Target, a bacterial thioesterase domain-containing protein: MLDGRFPGLVGMRILAASASAVTGDLRVREELLAPNGYLHAATVVALADTVCGVGARLALPSEAAGFTTLELKTNYLGTARSGTVTVDATLVHGGRRTQVWDATVRDDAGRAIALFRCTQMVLYPTAPQQHSHSRRELCNTETEQA

Starting minibinder: GKREPVLESVESSDDAPDYKVEAYREDGKVIVIVTSPSGEQEVRTQRVAPSDKIVIVNLRLGDKTFIVRLR

All structures and binding outcomes described here were computed by a model, and none was measured.

## Variant 1: positions 46 and 58

The binder's swaps were Gln46 to Leu and Asn58 to Gln. Gln46 had rested on target Ala16 and hydrogen-bonded to Thr23, while Asn58, on the next strand, had bonded to the backbone of target Ile14 and Leu15. Predicted binding was greatly reduced, and the starting design remained the template. The model could not place the variant reliably. Either swap may have cost a hydrogen bond, since leucine's side chain is nonpolar and glutamine reaches farther than asparagine.

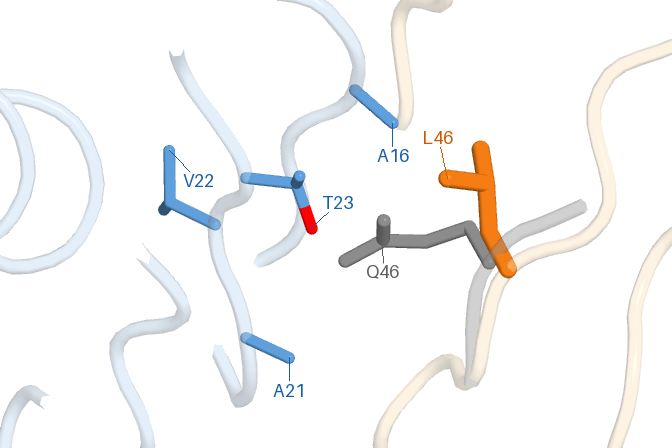
Gln46 to Leu, overlaid on the template's pose near target Ala16, Ala21, Val22 and Thr23, with the old side chain gray, the new orange and target residues blue. These views use one predicted model apiece and draw its polar contacts as dashes; the discussion ignores those that don't recur across predictions.

## Variant 2: positions 44 and 56

Arg44 to Ser was paired with Ile56 to Trp. Arg44 had leaned on target Leu15, and the backbone of Ile56 had paired with that of target Ala17, strand to strand. This variant scored far below the template and had no trustworthy docked position. Serine may have been too short to cover Leu15, or tryptophan too bulky for the strands to meet.

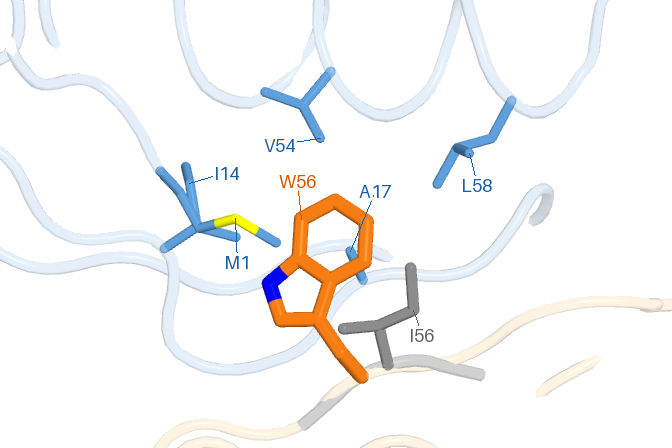
Ile56 to Trp, with target Met1, Ile14, Ala17, Val54 and Leu58.

## Variant 3: positions 49 and 52

Both swaps, Ala49 to Glu and Asp52 to Glu, fell in one binder loop. Ala49 had made a backbone hydrogen bond to target Ser20, and Asp52 had hydrogen-bonded to Ser18 and Ser20. Predicted affinity was much lower, and the arrangement of the complex was uncertain. Glutamate at 52 kept the charge, but its extra carbon may have carried the carboxylate out of its favored position.

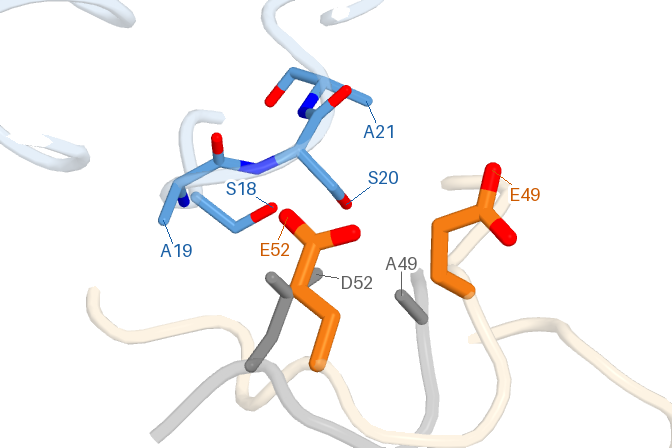
Asp52 to Glu and Ala49 to Glu, overlaid on the template's pose beside target Ser18, Ala19, Ser20 and Ala21.

## Variant 4: positions 44 and 58

Arg44 to Phe and Asn58 to Leu put hydrophobic side chains at binder strand positions that had both contacted target Leu15. The result was a far poorer predicted binder, with no dependable contacts to inspect. A leucine side chain cannot hydrogen-bond, so losing the link from Asn58 to the backbone of target Ile14 was a plausible cause, though phenylalanine could have contributed.

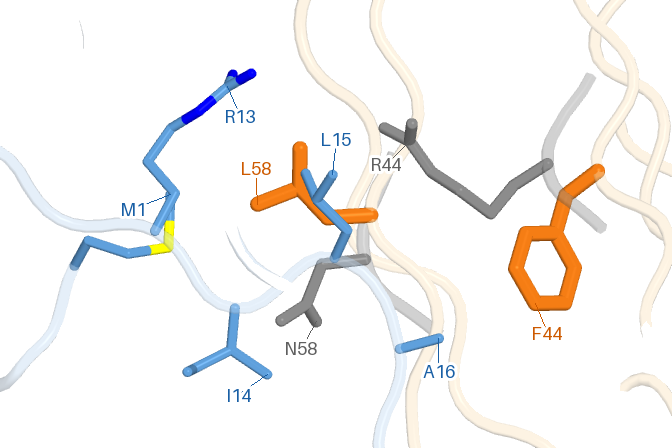
Asn58 to Leu and Arg44 to Phe, with target Met1, Arg13, Ile14, Leu15 and Ala16.

## Variant 5: positions 46 and 52

Gln46 to Phe replaced the binder residue touching target Ala16 and Thr23, and Asp52 to Glu lengthened the one holding Ser18 and Ser20. By the model, this variant was much less likely to bind, and no convincing complex emerged. Suspicion fell on Glu52, shared with variant 3, although Gln46 had also lost its polar group, as in variant 1.

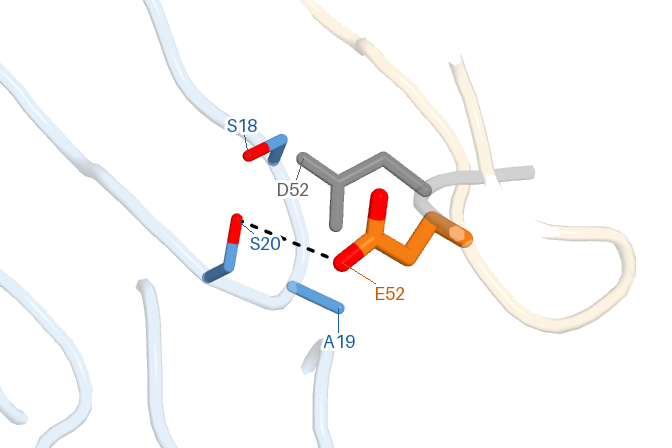
Asp52 to Glu, with target Ser18, Ala19 and Ser20.

## Variant 6: positions 56 and 57

Ile56 to Val and Val57 to Ile traded neighboring side chains on the binder's pairing strand. Ile56 had bonded through its backbone to target Ala17, while Val57 had only grazed Leu15 and Ala16. The variant scored below the template. The backbone bond survived, Ile57 settled against target Ala16, and binder Val55 met target Ser18, so the contacts did not explain the decline.

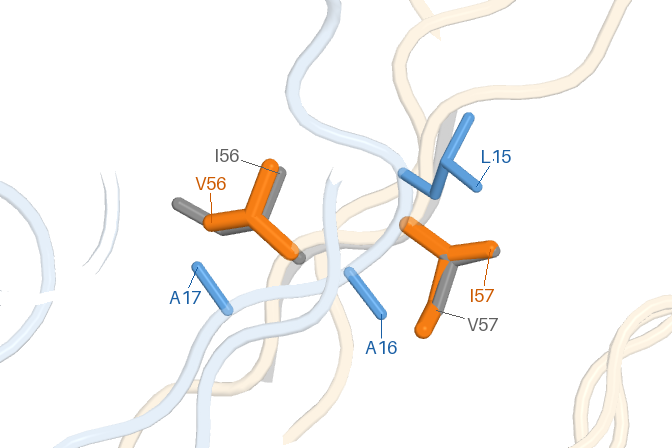
Ile56 to Val and Val57 to Ile, with target Leu15, Ala16 and Ala17.

## Variant 7: positions 52 and 56

Asp52 to Glu was combined with Ile56 to Val, altering the binder's partners for the target serines and for Ala17, respectively. Predicted binding was sharply reduced, and the model was unsure where the binder belonged. Because Val56 had allowed strand pairing in variant 6, the longer acid at 52 was the likelier source of the disruption.

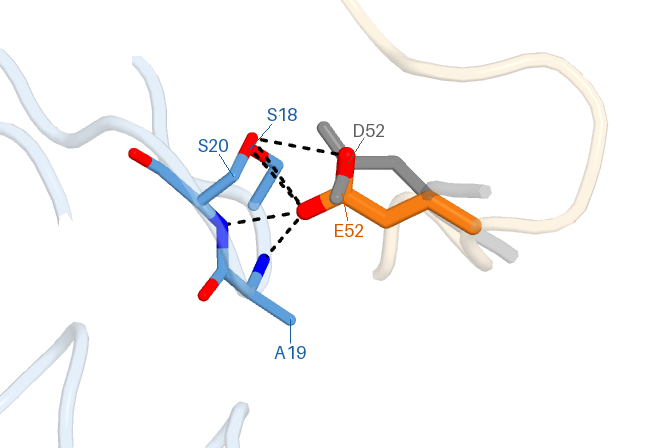
Asp52 to Glu beside target Ser18, Ala19 and Ser20.

## Variant 8: positions 49 and 56

Ala49 to Glu and Ile56 to Leu changed binder residues whose backbones had bonded to target Ser20 and Ala17, respectively. Predicted affinity was lower than the template's. Leu56 kept the strand pairing and binder Asn58 gained packing against target Leu15, but Glu49 lay against Ser20 without the hydrogen bond. The added charge near binder Asp52, or leucine's weaker preference for strands, may have mattered.

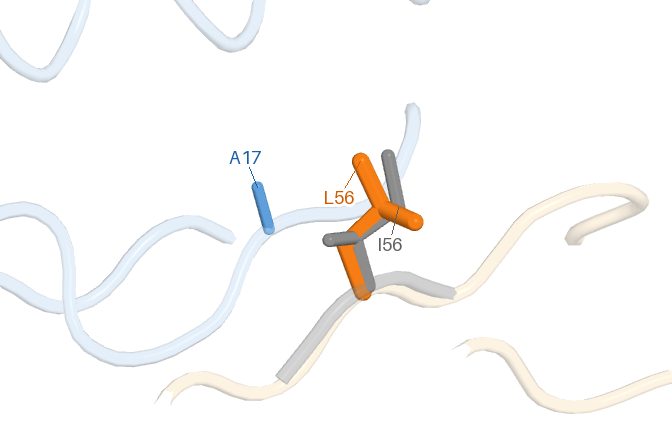
Ile56 to Leu, with target Ala17.

## Variant 9: positions 56 and 57

The swaps were Ile56 to Tyr, at the backbone link to target Ala17, and Val57 to Leu, at the light contact with Leu15 and Ala16. This was a much poorer predicted binder. Tyr56 stayed paired and Leu57 pressed on Ala16, but binder Gln46 lost its hydrogen bond to target Thr23. The larger side chains may have nudged the binder's sheet out of its preferred fit.

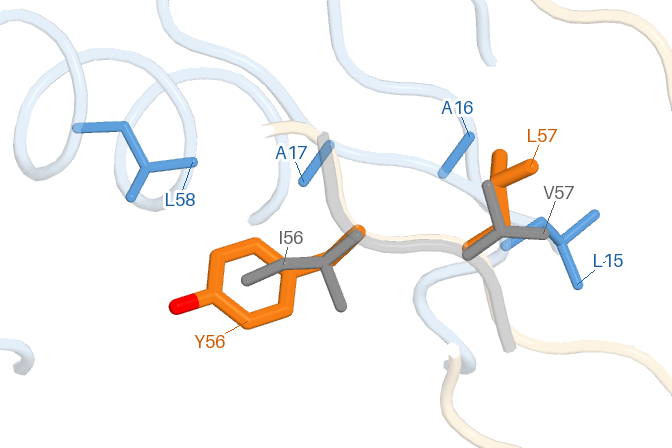
Ile56 to Tyr and Val57 to Leu, with target Leu15, Ala16, Ala17 and Leu58.

## Variant 10: positions 46 and 67

Gln46 to His came with Ile67 to Glu. Gln46 had contacted target Ala16 and Thr23, whereas Ile67, on another binder strand, had no lasting contact with the target. Predicted binding was greatly improved, and both swaps entered the template.

His46 gave up the Thr23 bond but nestled against target Ala16, Ala17, Ala21 and Val22 and hydrogen-bonded to the backbone of Ala21. Glu67 only brushed target Met1, while binder Val55 and Ile56 gained contact with target Ser18 and Met1, respectively. A flat ring with polar nitrogens probably suited this patch of small side chains and accessible backbone, though the effects of the swaps were not separated.

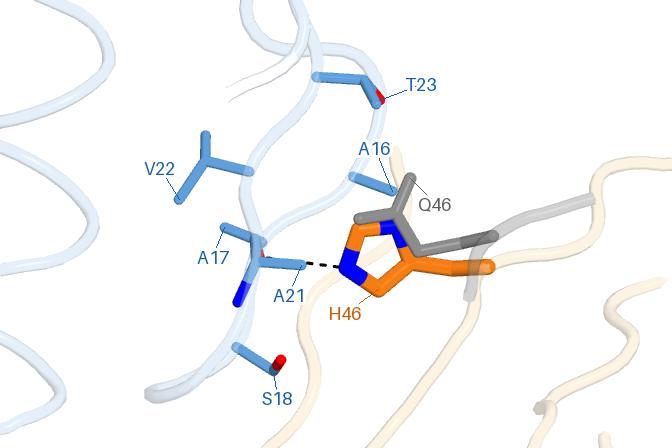
Gln46 to His, with target Ala16, Ala17, Ser18, Ala21, Val22 and Thr23.

## Variant 11: positions 55 and 60

The new template's pairing strand received Val55 to Trp and Arg60 to Tyr. Val55 had sat against target Ser18, and Arg60 near the similarly charged target Arg13. The variant scored far below the template. Trp55 covered target Ala17 and Ser18 and Tyr60 lay against Arg13, but binder His46 lost its hold on Ala17 and Ala21. Tryptophan may have crowded the histidine out, outweighing any relief of charge repulsion.

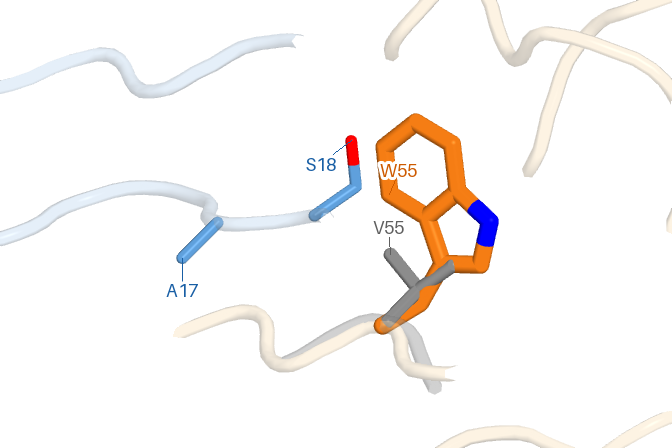
Val55 to Trp, with target Ala17 and Ser18.

## Variant 12: positions 44 and 52

Arg44 to Trp changed the binder's contact with target Leu15, and Asp52 to Glu its contact with Ser18 and Ser20. Predicted affinity was far lower. Glu52 still bonded to both serines, but the binder shifted and Trp44 only skimmed target Ala16. Binder Val55 and Glu67 formed hydrogen bonds to the backbone of target Ala17 and Met1, respectively, while His46 lost its Ala21 bond and its packing on Ala16 and Ala17. Accommodating the larger residues seemed to have unseated the histidine.

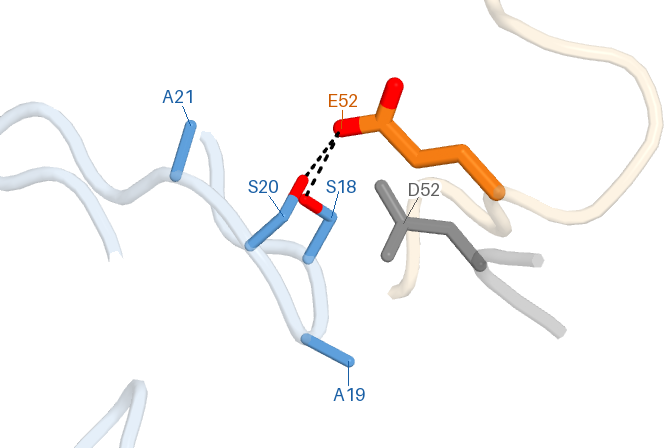
Asp52 to Glu, with target Ser18, Ala19, Ser20 and Ala21.

## Variant 13: positions 46 and 49

His46 to Leu replaced the ring lying among target Ala16, Ala17, Ala21 and Val22, and Ala49 to Ser changed the loop residue bonded to Ser20. The model rated this variant much less likely to bind. Ser49 preserved its backbone bond, whereas Leu46 reached only Ala16 and Ala17 and made no hydrogen bond. That pointed to position 46 as the probable cause.

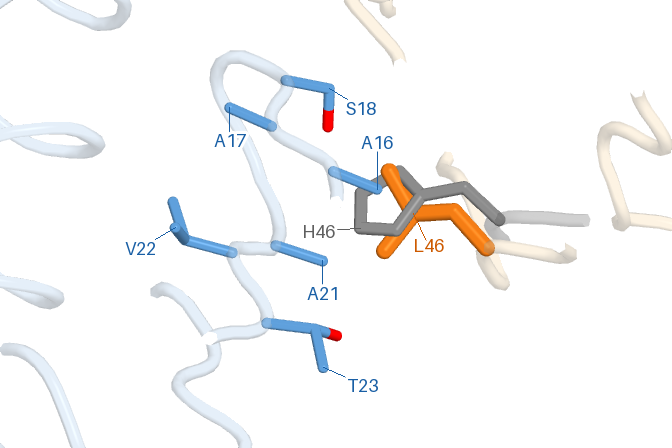
His46 to Leu, with target Ala16, Ala17, Ser18, Ala21, Val22 and Thr23.

## Variant 14: positions 46 and 57

His46 to Phe was joined by Val57 to Leu. The histidine had bonded to the backbone of target Ala21, and the valine had lightly touched Leu15 and Ala16. Predicted binding was reduced. Phe46 covered target Ala16, Ala17 and Ala21 without a hydrogen bond, and Leu57 met Ala16. Binder Ala49 and Val55 lost their contacts with the target serines. A nonpolar ring apparently supplied only part of what histidine had offered.

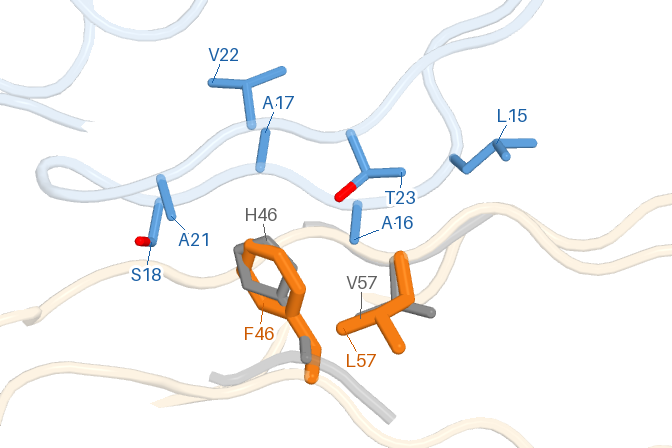
His46 to Phe and Val57 to Leu, with target Leu15 through Ser18 and Ala21 through Thr23.

## Variant 15: positions 55 and 56

Val55 to Ile and Ile56 to Val exchanged binder side chains that had rested on target Ser18 and Met1, respectively. Predicted binding was essentially unchanged, and the template was kept. Ile55 made only glancing contact with target Ala17 and Ser18, and Val56 lost Met1 but stayed paired with Ala17. These positions seemed to tolerate either compact, beta-branched residue, which hinted that Ile57 had been the liability in variant 6.

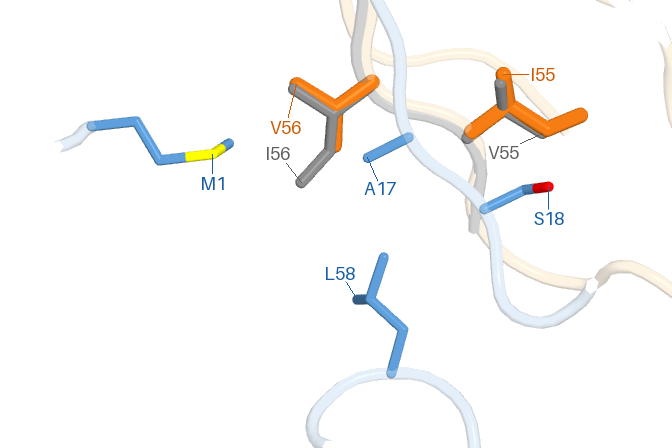
Ile56 to Val and Val55 to Ile, with target Met1, Ala17, Ser18 and Leu58.

## Variant 16: positions 46 and 54

His46 to Ile altered the binder's contact with the patch around target Ala21, and Ile54 to Met changed a strand residue at the fringe of target Ala17, Ser18 and Ala19. The variant was a poorer predicted binder. Met54 remained peripheral, and Ile46 retained only Ala16 and Ala17. Binder Ile56 gained contact with target Leu58, while Val55 lost Ser18. Losing histidine's reach and hydrogen bond was again the likeliest explanation.

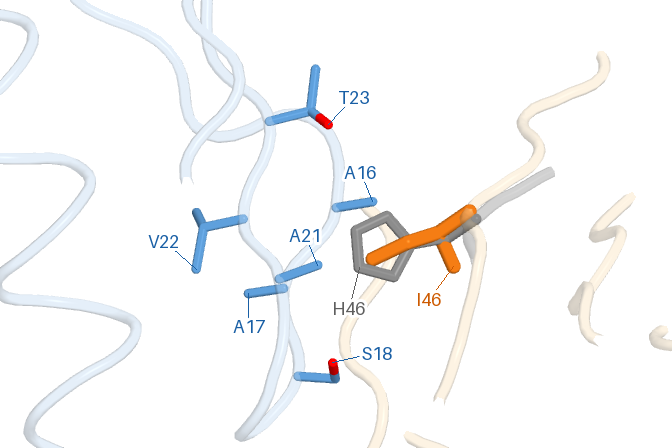
His46 to Ile, with target Ala16, Ala17, Ser18, Ala21, Val22 and Thr23.

## Variant 17: positions 17 and 54

Pro17 to Asp, at a binder loop position with no persistent target contact, accompanied Ile54 to Leu, at the edge of target Ala17, Ser18 and Ala19. Predicted affinity was higher, and this variant became the template. Asp17 did not engage the target, Leu54 added a faint contact with target Leu58, and binder His46 gained a hydrogen bond to target Ser18. A subtle reseating may have helped, but neither swap could be credited alone.

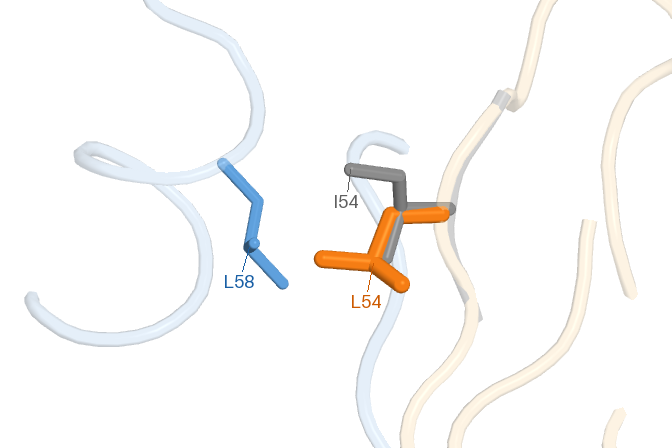
Ile54 to Leu, with target Leu58.

## Variant 18: positions 49 and 70

The swaps were Ala49 to Lys and Leu70 to Ala. Ala49 had made its backbone bond to target Ser20, and the strand residue Leu70 had no regular target partner. The variant scored above the template and replaced it. Lys49 lay against Ser20 without the hydrogen bond, Ala70 stayed uninvolved, and binder His46 and Val55 lost their packing on target Val22 and Ser18, respectively.

These contacts did not account for the gain. Glu49 had touched Ser20 similarly in variant 8, so a positive charge might suit this loop better, but the accompanying swaps clouded that comparison.

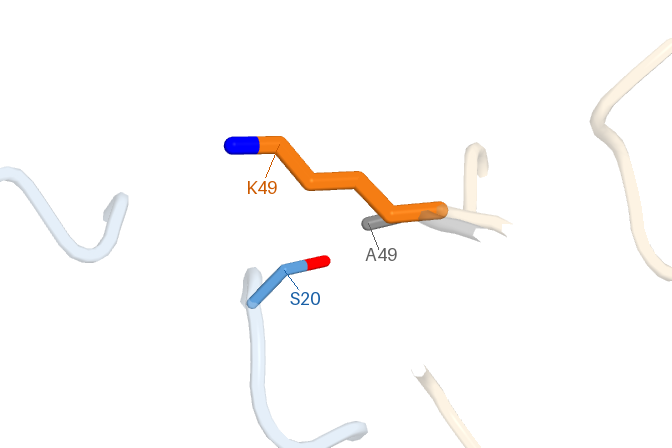
Ala49 to Lys, with target Ser20.

## Variant 19: positions 12 and 61

Ser12 to Ala and Leu61 to Ser changed binder strand residues that had made no consistent contact with the target. Predicted affinity stayed about level, and neither swap was adopted. The new residues did not engage the target either, which probably explained the lack of effect.

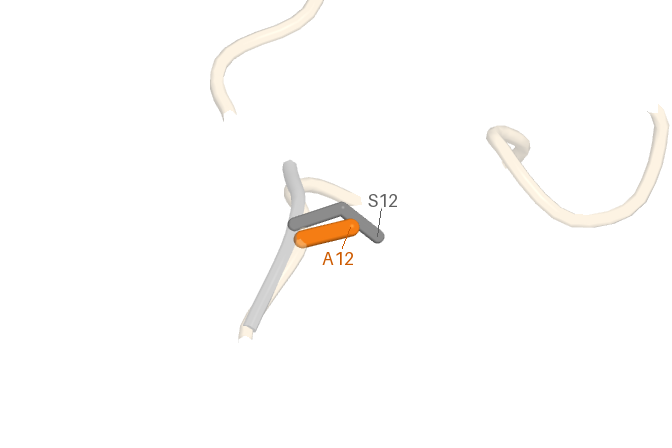
Ser12 to Ala, with no target residue near enough to draw.

## The final design and what the predictions favored

The best design was variant 18, a far better predicted binder than the start, with a confidently modelled interface. It carried Pro17 to Asp, Gln46 to His, Ala49 to Lys, Ile54 to Leu, Ile67 to Glu and Leu70 to Ala.

Final sequence: GKREPVLESVESSDDADDYKVEAYREDGKVIVIVTSPSGEQEVRTHRVKPSDKLVIVNLRLGDKTFEVRAR

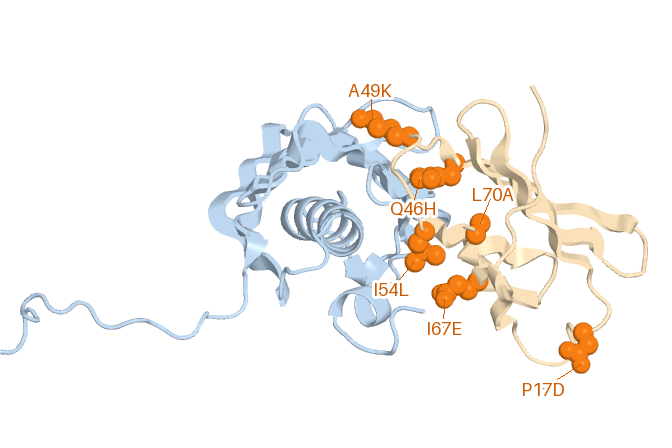
The final complex, with the target pale blue, the binder pale orange and side chains that differ from the start as orange spheres.

The predictions favored a binder that laid a strand alongside target Ile14 through Ala17, held by the backbone of binder positions 56 and 58. Compact valine or isoleucine suited 55 and 56, valine suited 57, and Asn58 supplied a hydrogen bond to the backbone of target Ile14. Variants with an aromatic residue at 55 or 56, a larger one at 57, or a replacement for Asn58 all scored lower. So did those lacking binder Arg44, whose long side chain covered target Leu15.

Around the target's turn from Ser18 to Ala21, the model preferred closely fitting polar groups. Histidine at binder position 46 combined flat packing over alanines with hydrogen bonds to target Ser18 and Ala21, and no variant with leucine, isoleucine or phenylalanine there matched it. Position 52 called for a short aspartate against target Ser18 and Ser20, as every variant carrying Glu52 was a far poorer predicted binder.

Binder Lys49 and Leu54 were compatible with better predicted binding at the rim, while any benefit from removing Arg60's charge near target Arg13 remained unshown. Since swaps always came in pairs, the best-supported preferences were those that recurred: keep His46 and Asp52, and avoid bulk along the pairing strand.